# Side-chain swaps in a minibinder for a response regulator receiver protein

The target was a response regulator receiver protein from Chloroflexota.

Target sequence: MKDLCRGYILVVEEDHDLGRLFEAVLTIDGYHVTVTHHIYEAHRILSQREPDLIIFDWSLHNAAGYVWVDELRTTAHTAHIPILLVCGMQPPRSIYEMLASAGVPIIEKPFDLIAFNRCVAALIQPRARAIGA

Starting binder sequence: MSERERERERELEQVLFEALERYAENSKDLSPRTRRRAARKISVALMRITPDTSKEEALRIVSGEFPELERLAAEEREERRRRRRR

Modelled complex:
């Protein structure tokens, strides 16, 4: 088993219980995880350290997430960070298509943890985090 | 979920979809820095809308942010016109 971190993930999740679940699942898979519960906390973290992935889960819909993605994409130090959206409601098909064409995958709650882990791994570059030998 | 609950969700989704269209139309005229600041303000406002939010309150939340966005977009359009005229 490698001692090395597979990557650093910032989780933005308003539900504290779900945030703890994300942290546990991702930590078991070898990631370093920071969980925030408000967008202002996320911005403070992003100003200090660049994560390898941002997981964003916010209630009701994807609309706030789409606008927040626009902020991140227009900010030089966050523009390239992969983003995974998690949604708790079935959004209209057009919203799914808009985010897919922007390169931001969506996972619906309740979700399959195997599918979740695969998506996370695909979005992160885990070989860049291992010792190159 | 009742048909009434589905209709309420659709109404809130429509408010949010229209807000996204209005955001996209006005944000395209902003410099990247101003656009970033506007995106932060509007995303924070949209996050205040919950399943318990009435349509009227959702409209007030959305509409509260757009006068400033539209003013900034108009100012940047005018600045580009002046620069082209010299």
């Amino acid at each position: 088993m490698k001692d090395l971190c597979r990557g650093y993930i910032l989780v933005v999740e308003e539900d504290h219980d779900l945030g703890r679940l994300f942290e546990a699942v991702l930590t078991i898979d070898g990631y370093h995880v920071t969980v925030t519960h408000h967008i202002y906390e996320a911005h403070r973290i992003l100003s200090q350290r660049e994560p390898d992935l941002i997981i964003f889960d916010w209630s009701l819909h994807n609309a706030a997430g789409y606008v927040w993605v626009d902020e991140l994409r227009t900010t030089a130090h966050t523009a390239h960070i992969p983003i995974l959206l998690v949604c708790g409601m079935q959004p209209p098909r057009s919203i799914y298509e808009m985010l897919a064409s922007a390169g931001v995958p969506i996972i619906e709650k309740p979700f399959d943890l195997i599918a979740f882990n695969r998506c996370v791994a695909a979005l992160i570059q885990p070989r860049a985090r291992a010792i190159g030998a | 979920m009742s048909e009434r609950e589905r209709e309420r969700e659709r109404e809130l989704e429509q408010v949010l979809f229209e807000a996204l269209e209005r955001y996209a139309e006005n944000s395209k005229d902003l410099s990247p820095r101003t656009r970033r600041r506007a995106a932060r303000k509007i995303s924070v406002a949209l996050m205040r809308i919950t399943p318990d939010t009435s349509k009227e309150e959702a409209l007030r939340i959305v509409s509260g942010e757009f006068p400033e966005l539209e003013r900034l977009a108009a100012e940047e359009r005018e600045e580009r016109r002046r620069r082209r005229r010299r």

All structures and binding outcomes here are computed predictions, with no affinity measurements behind them.

## 1. Binder position 46

The first variant put valine in place of Leu46, a second-helix residue resting on the target's Ala63 and Ala64. Predicted binding was far weaker than for the starting design, which remained the current lead. No reliable pose emerged. Valine is shorter and may have failed to reach these small alanines.

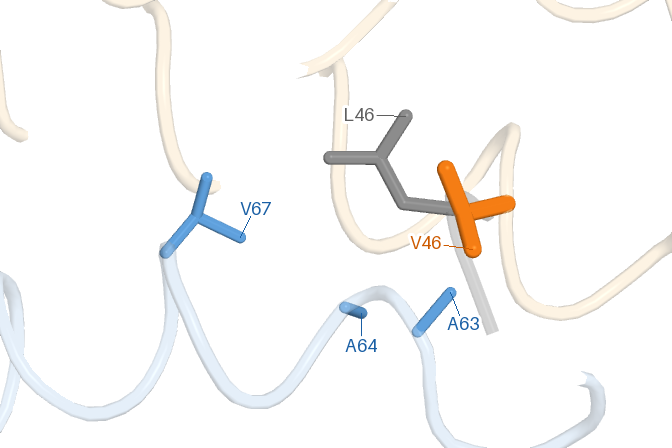
Valine in place of Leu46 near target Ala63, Ala64 and Val67, with the old side chain gray, the new one orange and target residues blue. Dashes in these pictures mark polar contacts in a single prediction; the text counts only contacts that most of the models share.

## 2. Binder position 40

Proline went in place of Arg40, which formed a salt bridge from the second helix to the target's Glu71 and a hydrogen bond to its His43. The modelled interaction got weaker. Proline kept only a contact with Glu71, and other contacts shifted across both helices. Losing the charge pair probably hurt, and proline also tends to disrupt helices.

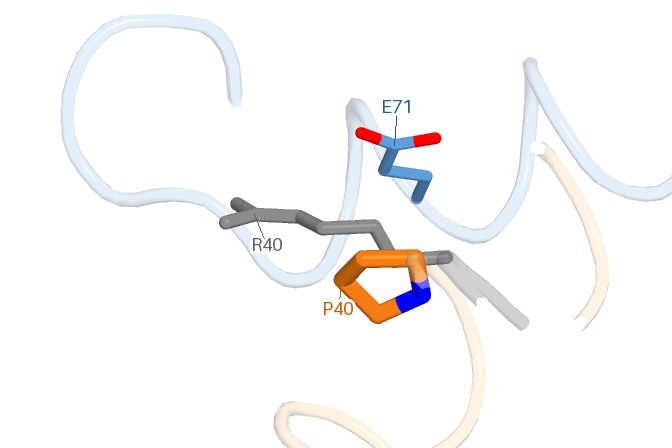
Proline in place of Arg40 beside target Glu71, with the old binder overlaid on the new pose.

## 3. Binder position 39

Next came methionine in place of Ala39, which sat against the target's Glu71. Predicted binding weakened sharply, and the complex could not be modelled with confidence. The helix likely lay too close to the target here to admit a long side chain.

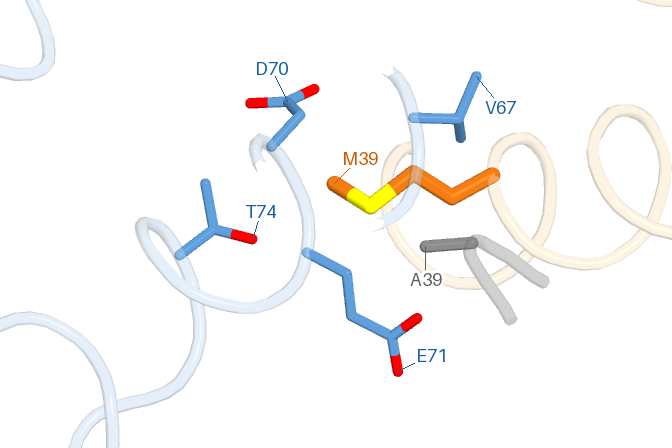
Methionine in place of Ala39 near target Val67, Asp70, Glu71 and Thr74.

## 4. Binder position 27

This variant had arginine in place of Ser27, a first-helix residue that only grazed the target's Asp70. Predicted binding was stronger, and the variant became the current lead.

Arg27 formed a salt bridge with Asp70 and lay against the target's Met98. Its length and positive charge plausibly bridged a gap that serine could not. Elsewhere, the binder's Phe17 gained contacts with target Trp58 and Met89, and its Tyr23 reached Met98. Binder Leu20 lost target Ala63, and binder Arg40 lost target His43.

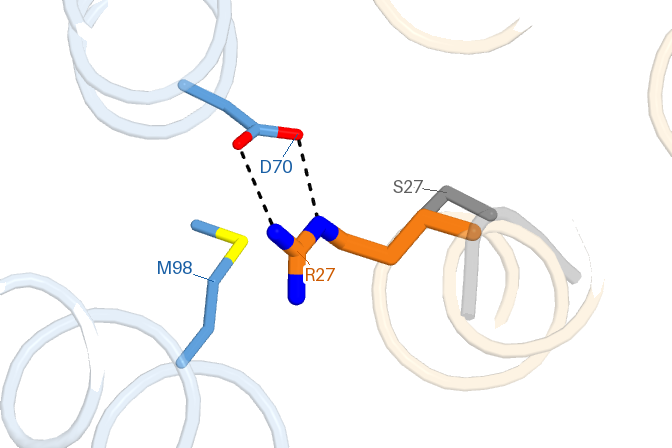
Arginine in place of Ser27 beside target Asp70 and Met98, with the old binder overlaid on the new pose.

## 5. Binder position 9

With Arg27 carried forward, methionine was tried in place of Glu9, which touched the target's Leu60 from the first helix. The modelled interaction weakened. Methionine still touched Leu60, so local contacts did not explain the result. Farther away, binder Met47 gained a contact with target Ala64, while binder Arg35 lost its salt bridge to target Asp70.

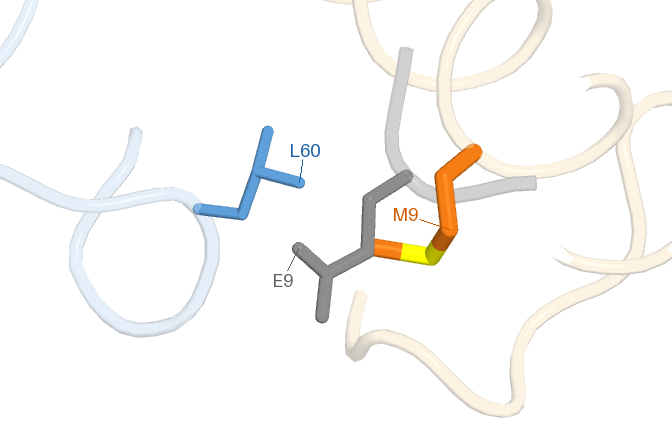
Methionine in place of Glu9 beside target Leu60.

## 6. Binder position 40

Glutamate went in place of Arg40, still paired with the target's Glu71. Predicted binding was weaker than for the current lead. The swap brought two negative charges together, and the bridge from binder Arg35 to target Asp70 also disappeared. Together with the proline variant, this suggested that positive charge mattered opposite Glu71.

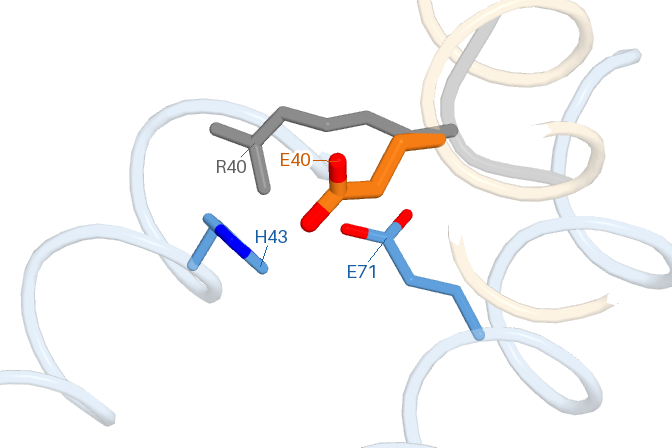
Glutamate in place of Arg40 near target His43 and Glu71.

## 7. Binder position 51

Leucine was introduced in place of Pro51, a loop residue contacting the target's Leu60 and His61. The result was weaker predicted binding. Leucine kept both contacts, and binder Arg35 added one with target Asp70, so the contacts offered no explanation. Proline's rigid ring may have helped shape the loop.

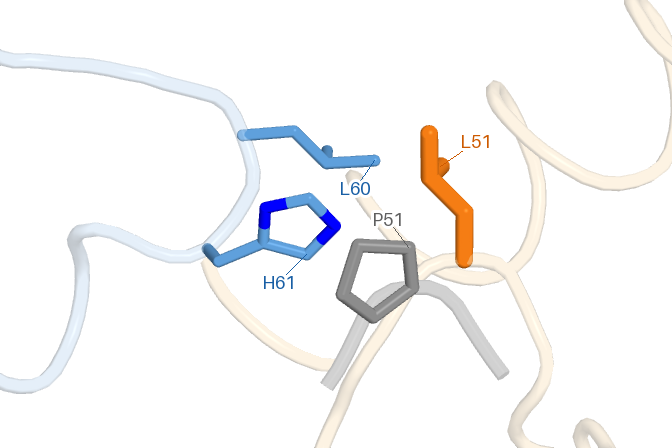
Leucine in place of Pro51 beside target Leu60 and His61.

## 8. Binder position 23

This swap put threonine in place of Tyr23, which lay against the target's Val67, Asp70 and Met98 and hydrogen-bonded to Asp70. The modelled interaction got much weaker, with no dependable pose. Threonine also has a hydroxyl, but probably could neither deliver it as far nor replace the ring's broad surface.

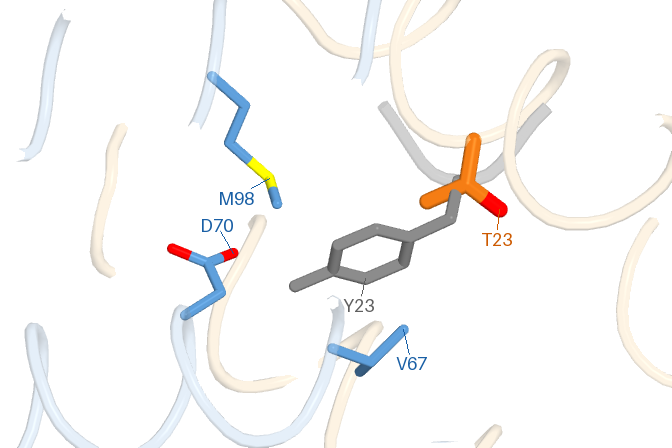
Threonine in place of Tyr23 near target Val67, Asp70 and Met98, with the variant overlaid on the earlier pose.

## 9. Binder position 36

Methionine went in place of Arg36, a second-helix residue touching the target's Thr74. Predicted binding fell steeply, and the binder's placement became uncertain. That contact alone hardly explained so large a change, though a positive charge may have suited the region around the target's Asp70 and Glu71.

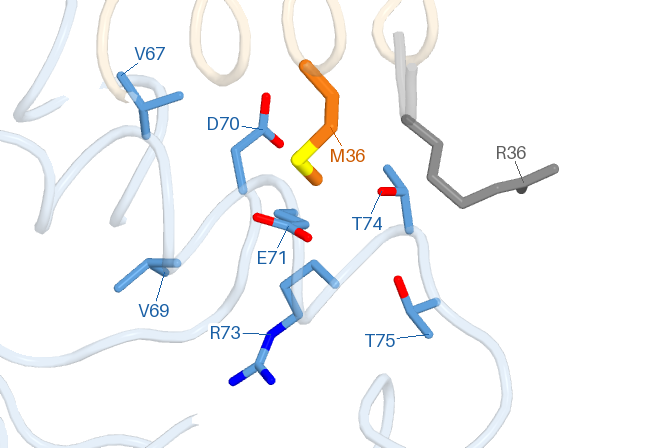
Methionine in place of Arg36 near target Asp70, Glu71, Thr74 and Thr75, with the variant overlaid on the earlier pose.

## 10. Binder position 49

Tyrosine was tried in place of Ile49, a loop residue that just brushed the target's Leu60 and Ala63. Predicted binding was much weaker, and no trustworthy pose was found. Such light contacts explained little, but the larger ring may have crowded the interface or disturbed the binder's own packing.

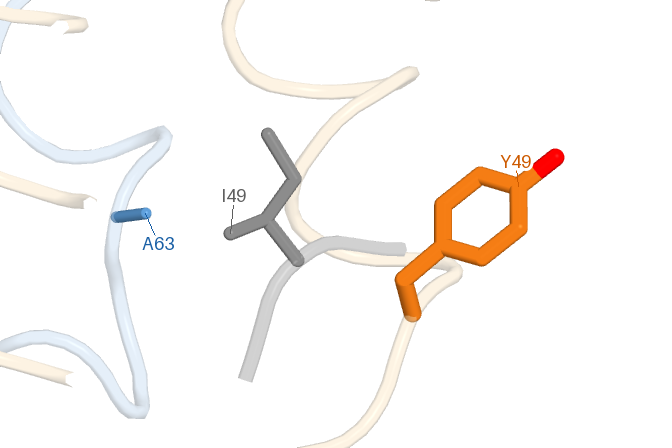
Tyrosine in place of Ile49 near target Ala63, with the variant overlaid on the earlier pose.

## 11. Binder position 27

Here tyrosine stood in place of Arg27, which contacted the target's Met98 and formed a salt bridge with Asp70. The modelled interaction got weaker. Tyrosine touched both residues but lacked the bridge, suggesting that bulk could not substitute for charge. A hydrogen bond from binder Glu21 to target Ser94 was also lost.

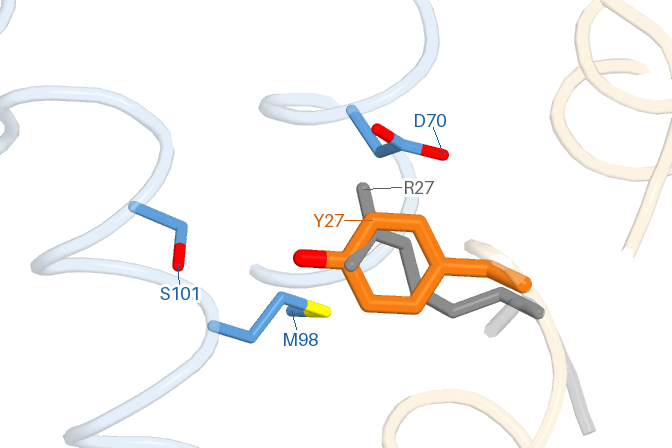
Tyrosine in place of Arg27 near target Asp70, Met98 and Ser101.

## 12. Binder position 13

Glutamine went in place of Glu13, a first-helix residue against the target's Leu60 and Met89. Predicted binding was essentially unchanged, and the current lead was kept. However, the binder adopted a different pose, with Gln13 touching the target's Ile28. The tie therefore did not show that the original interface tolerated the swap.

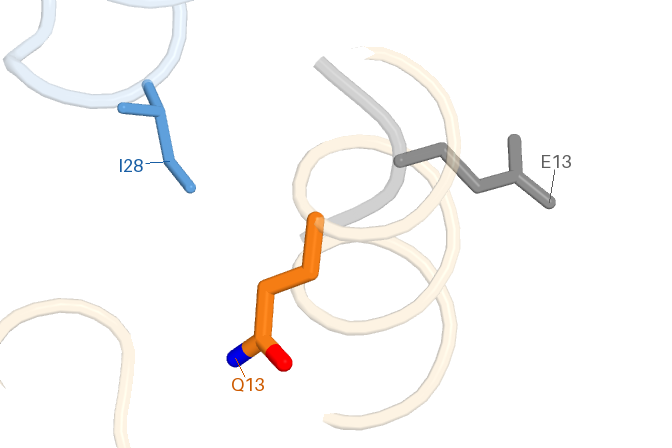
Glutamine in place of Glu13 beside target Ile28, with the old binder overlaid on the new pose.

## 13. Binder position 27

This variant put phenylalanine in place of Arg27, the partner of the target's Asp70 and Met98. Predicted binding became far weaker, without a convincing pose. Phenylalanine offers an aspartate neither charge nor a hydroxyl, which may be why it fared worse than tyrosine.

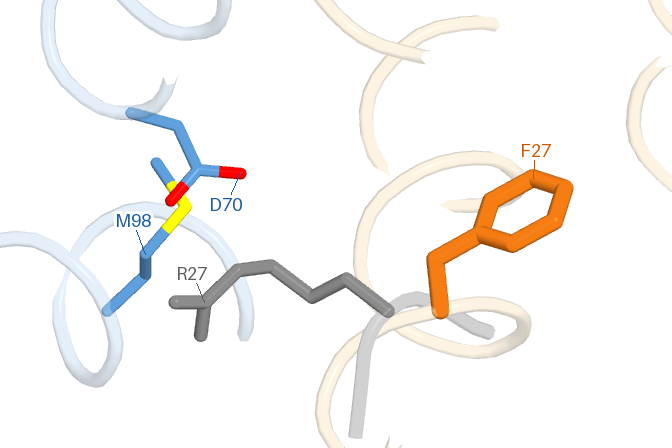
Phenylalanine in place of Arg27 near target Asp70 and Met98.

## 14. Binder position 20

Arginine was placed in the first helix in place of Leu20, which nestled against the target's Tyr66 and Ile95. The modelled interaction weakened greatly, and no pose could be assigned confidently. Burying a charge against these largely nonpolar side chains would likely be costly.

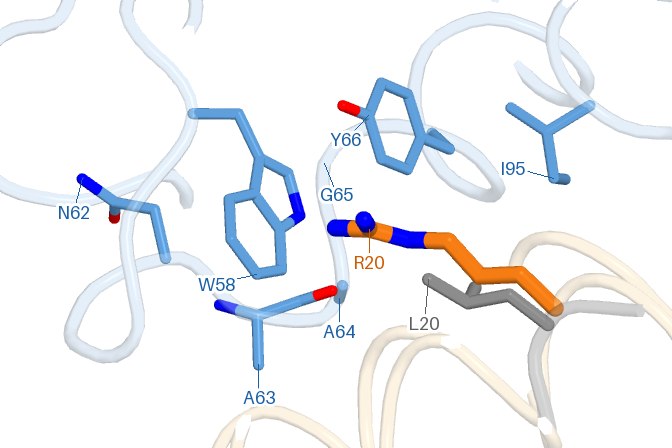
Arginine in place of Leu20 near target Trp58, Tyr66 and Ile95, with the variant overlaid on the earlier pose.

## 15. Binder position 43

Isoleucine went in place of Ser43, which hydrogen-bonded from the second helix to the backbone of the target's Trp68. Predicted binding was stronger, making this variant the current lead.

Ile43 fitted against the target's Ala64, Val67, Trp68 and Glu71, and binder Met47 gained a contact with Ala64. Filling this mostly hydrophobic site apparently outweighed the lost hydrogen bond.

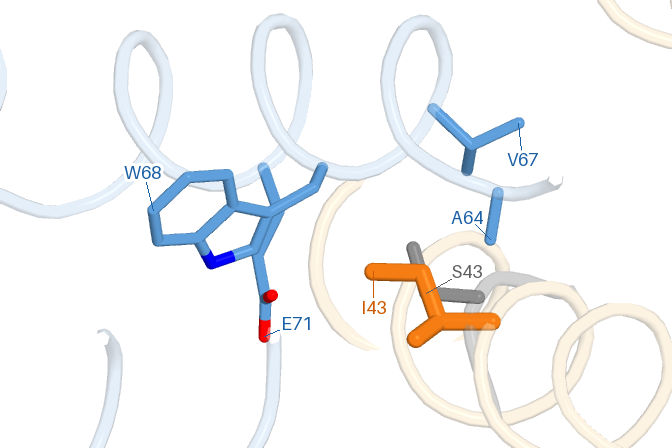
Isoleucine in place of Ser43 among target Ala64, Val67, Trp68 and Glu71.

## 16. Binder position 47

With Arg27 and Ile43 retained, leucine was tried in place of Met47, which touched the target's Ile39, Tyr40, Asn62 and Ala64. The modelled interaction stayed about the same, so methionine was kept. Leucine reached only Tyr40 and Ala64, and binder Ile43 lost its contact with Ala64. Either hydrophobic side chain seemed adequate here.

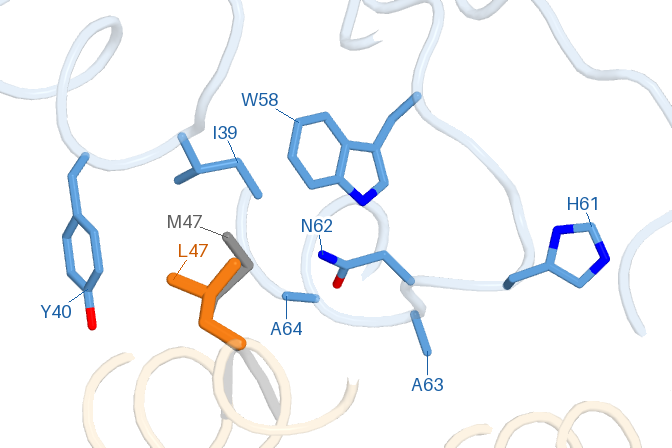
Leucine in place of Met47 near target Ile39, Tyr40, Asn62 and Ala64.

## What the target wants from a binder

The best design was variant 15, carrying arginine in place of Ser27 and isoleucine in place of Ser43. Its predicted binding was far stronger than the starting design's, and its interface was modelled with confidence.

Final binder sequence: MSERERERERELEQVLFEALERYAENRKDLSPRTRRRAARKIIVALMRITPDTSKEEALRIVSGEFPELERLAAEEREERRRRRRR

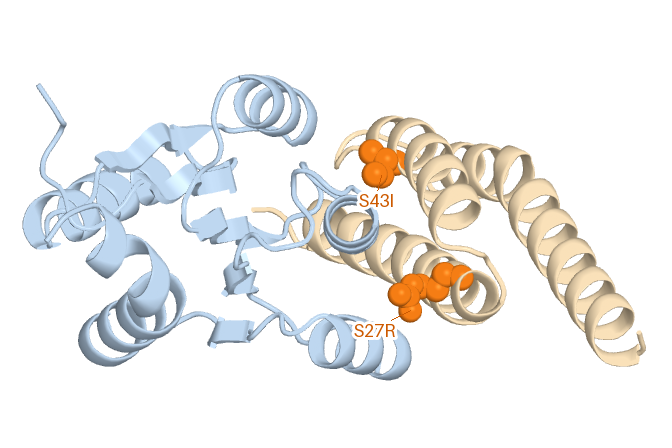
The final complex, with the target pale blue, the binder pale orange and the side chains changed from the start shown as orange spheres.

The predictions favored positive charge facing the target's acidic pair: binder Arg27 opposite Asp70, and binder Arg40 opposite Glu71. Binder Tyr23 added a ring and a hydrogen bond at Asp70, and binder Arg36 was preferred to methionine beside target Thr74. Binder Arg35 also bridged to Asp70, though it was never swapped.

Next to these charges, the models favored well-fitted hydrophobic side chains: binder Leu20 against target Tyr66 and Ile95, Ile43 against target Val67 and Trp68, and Leu46 against target Ala64. Binder position 47 accepted methionine or leucine.

The swaps to avoid, by these predictions, were those that removed or reversed the binder's positive charges at 27, 36 or 40, put a charge at 20, shortened 23 or 46, or enlarged 39 or 49. Extra hydrophobic character was no general remedy, since the binder's Glu9 and Pro51 were both favored over their greasier replacements.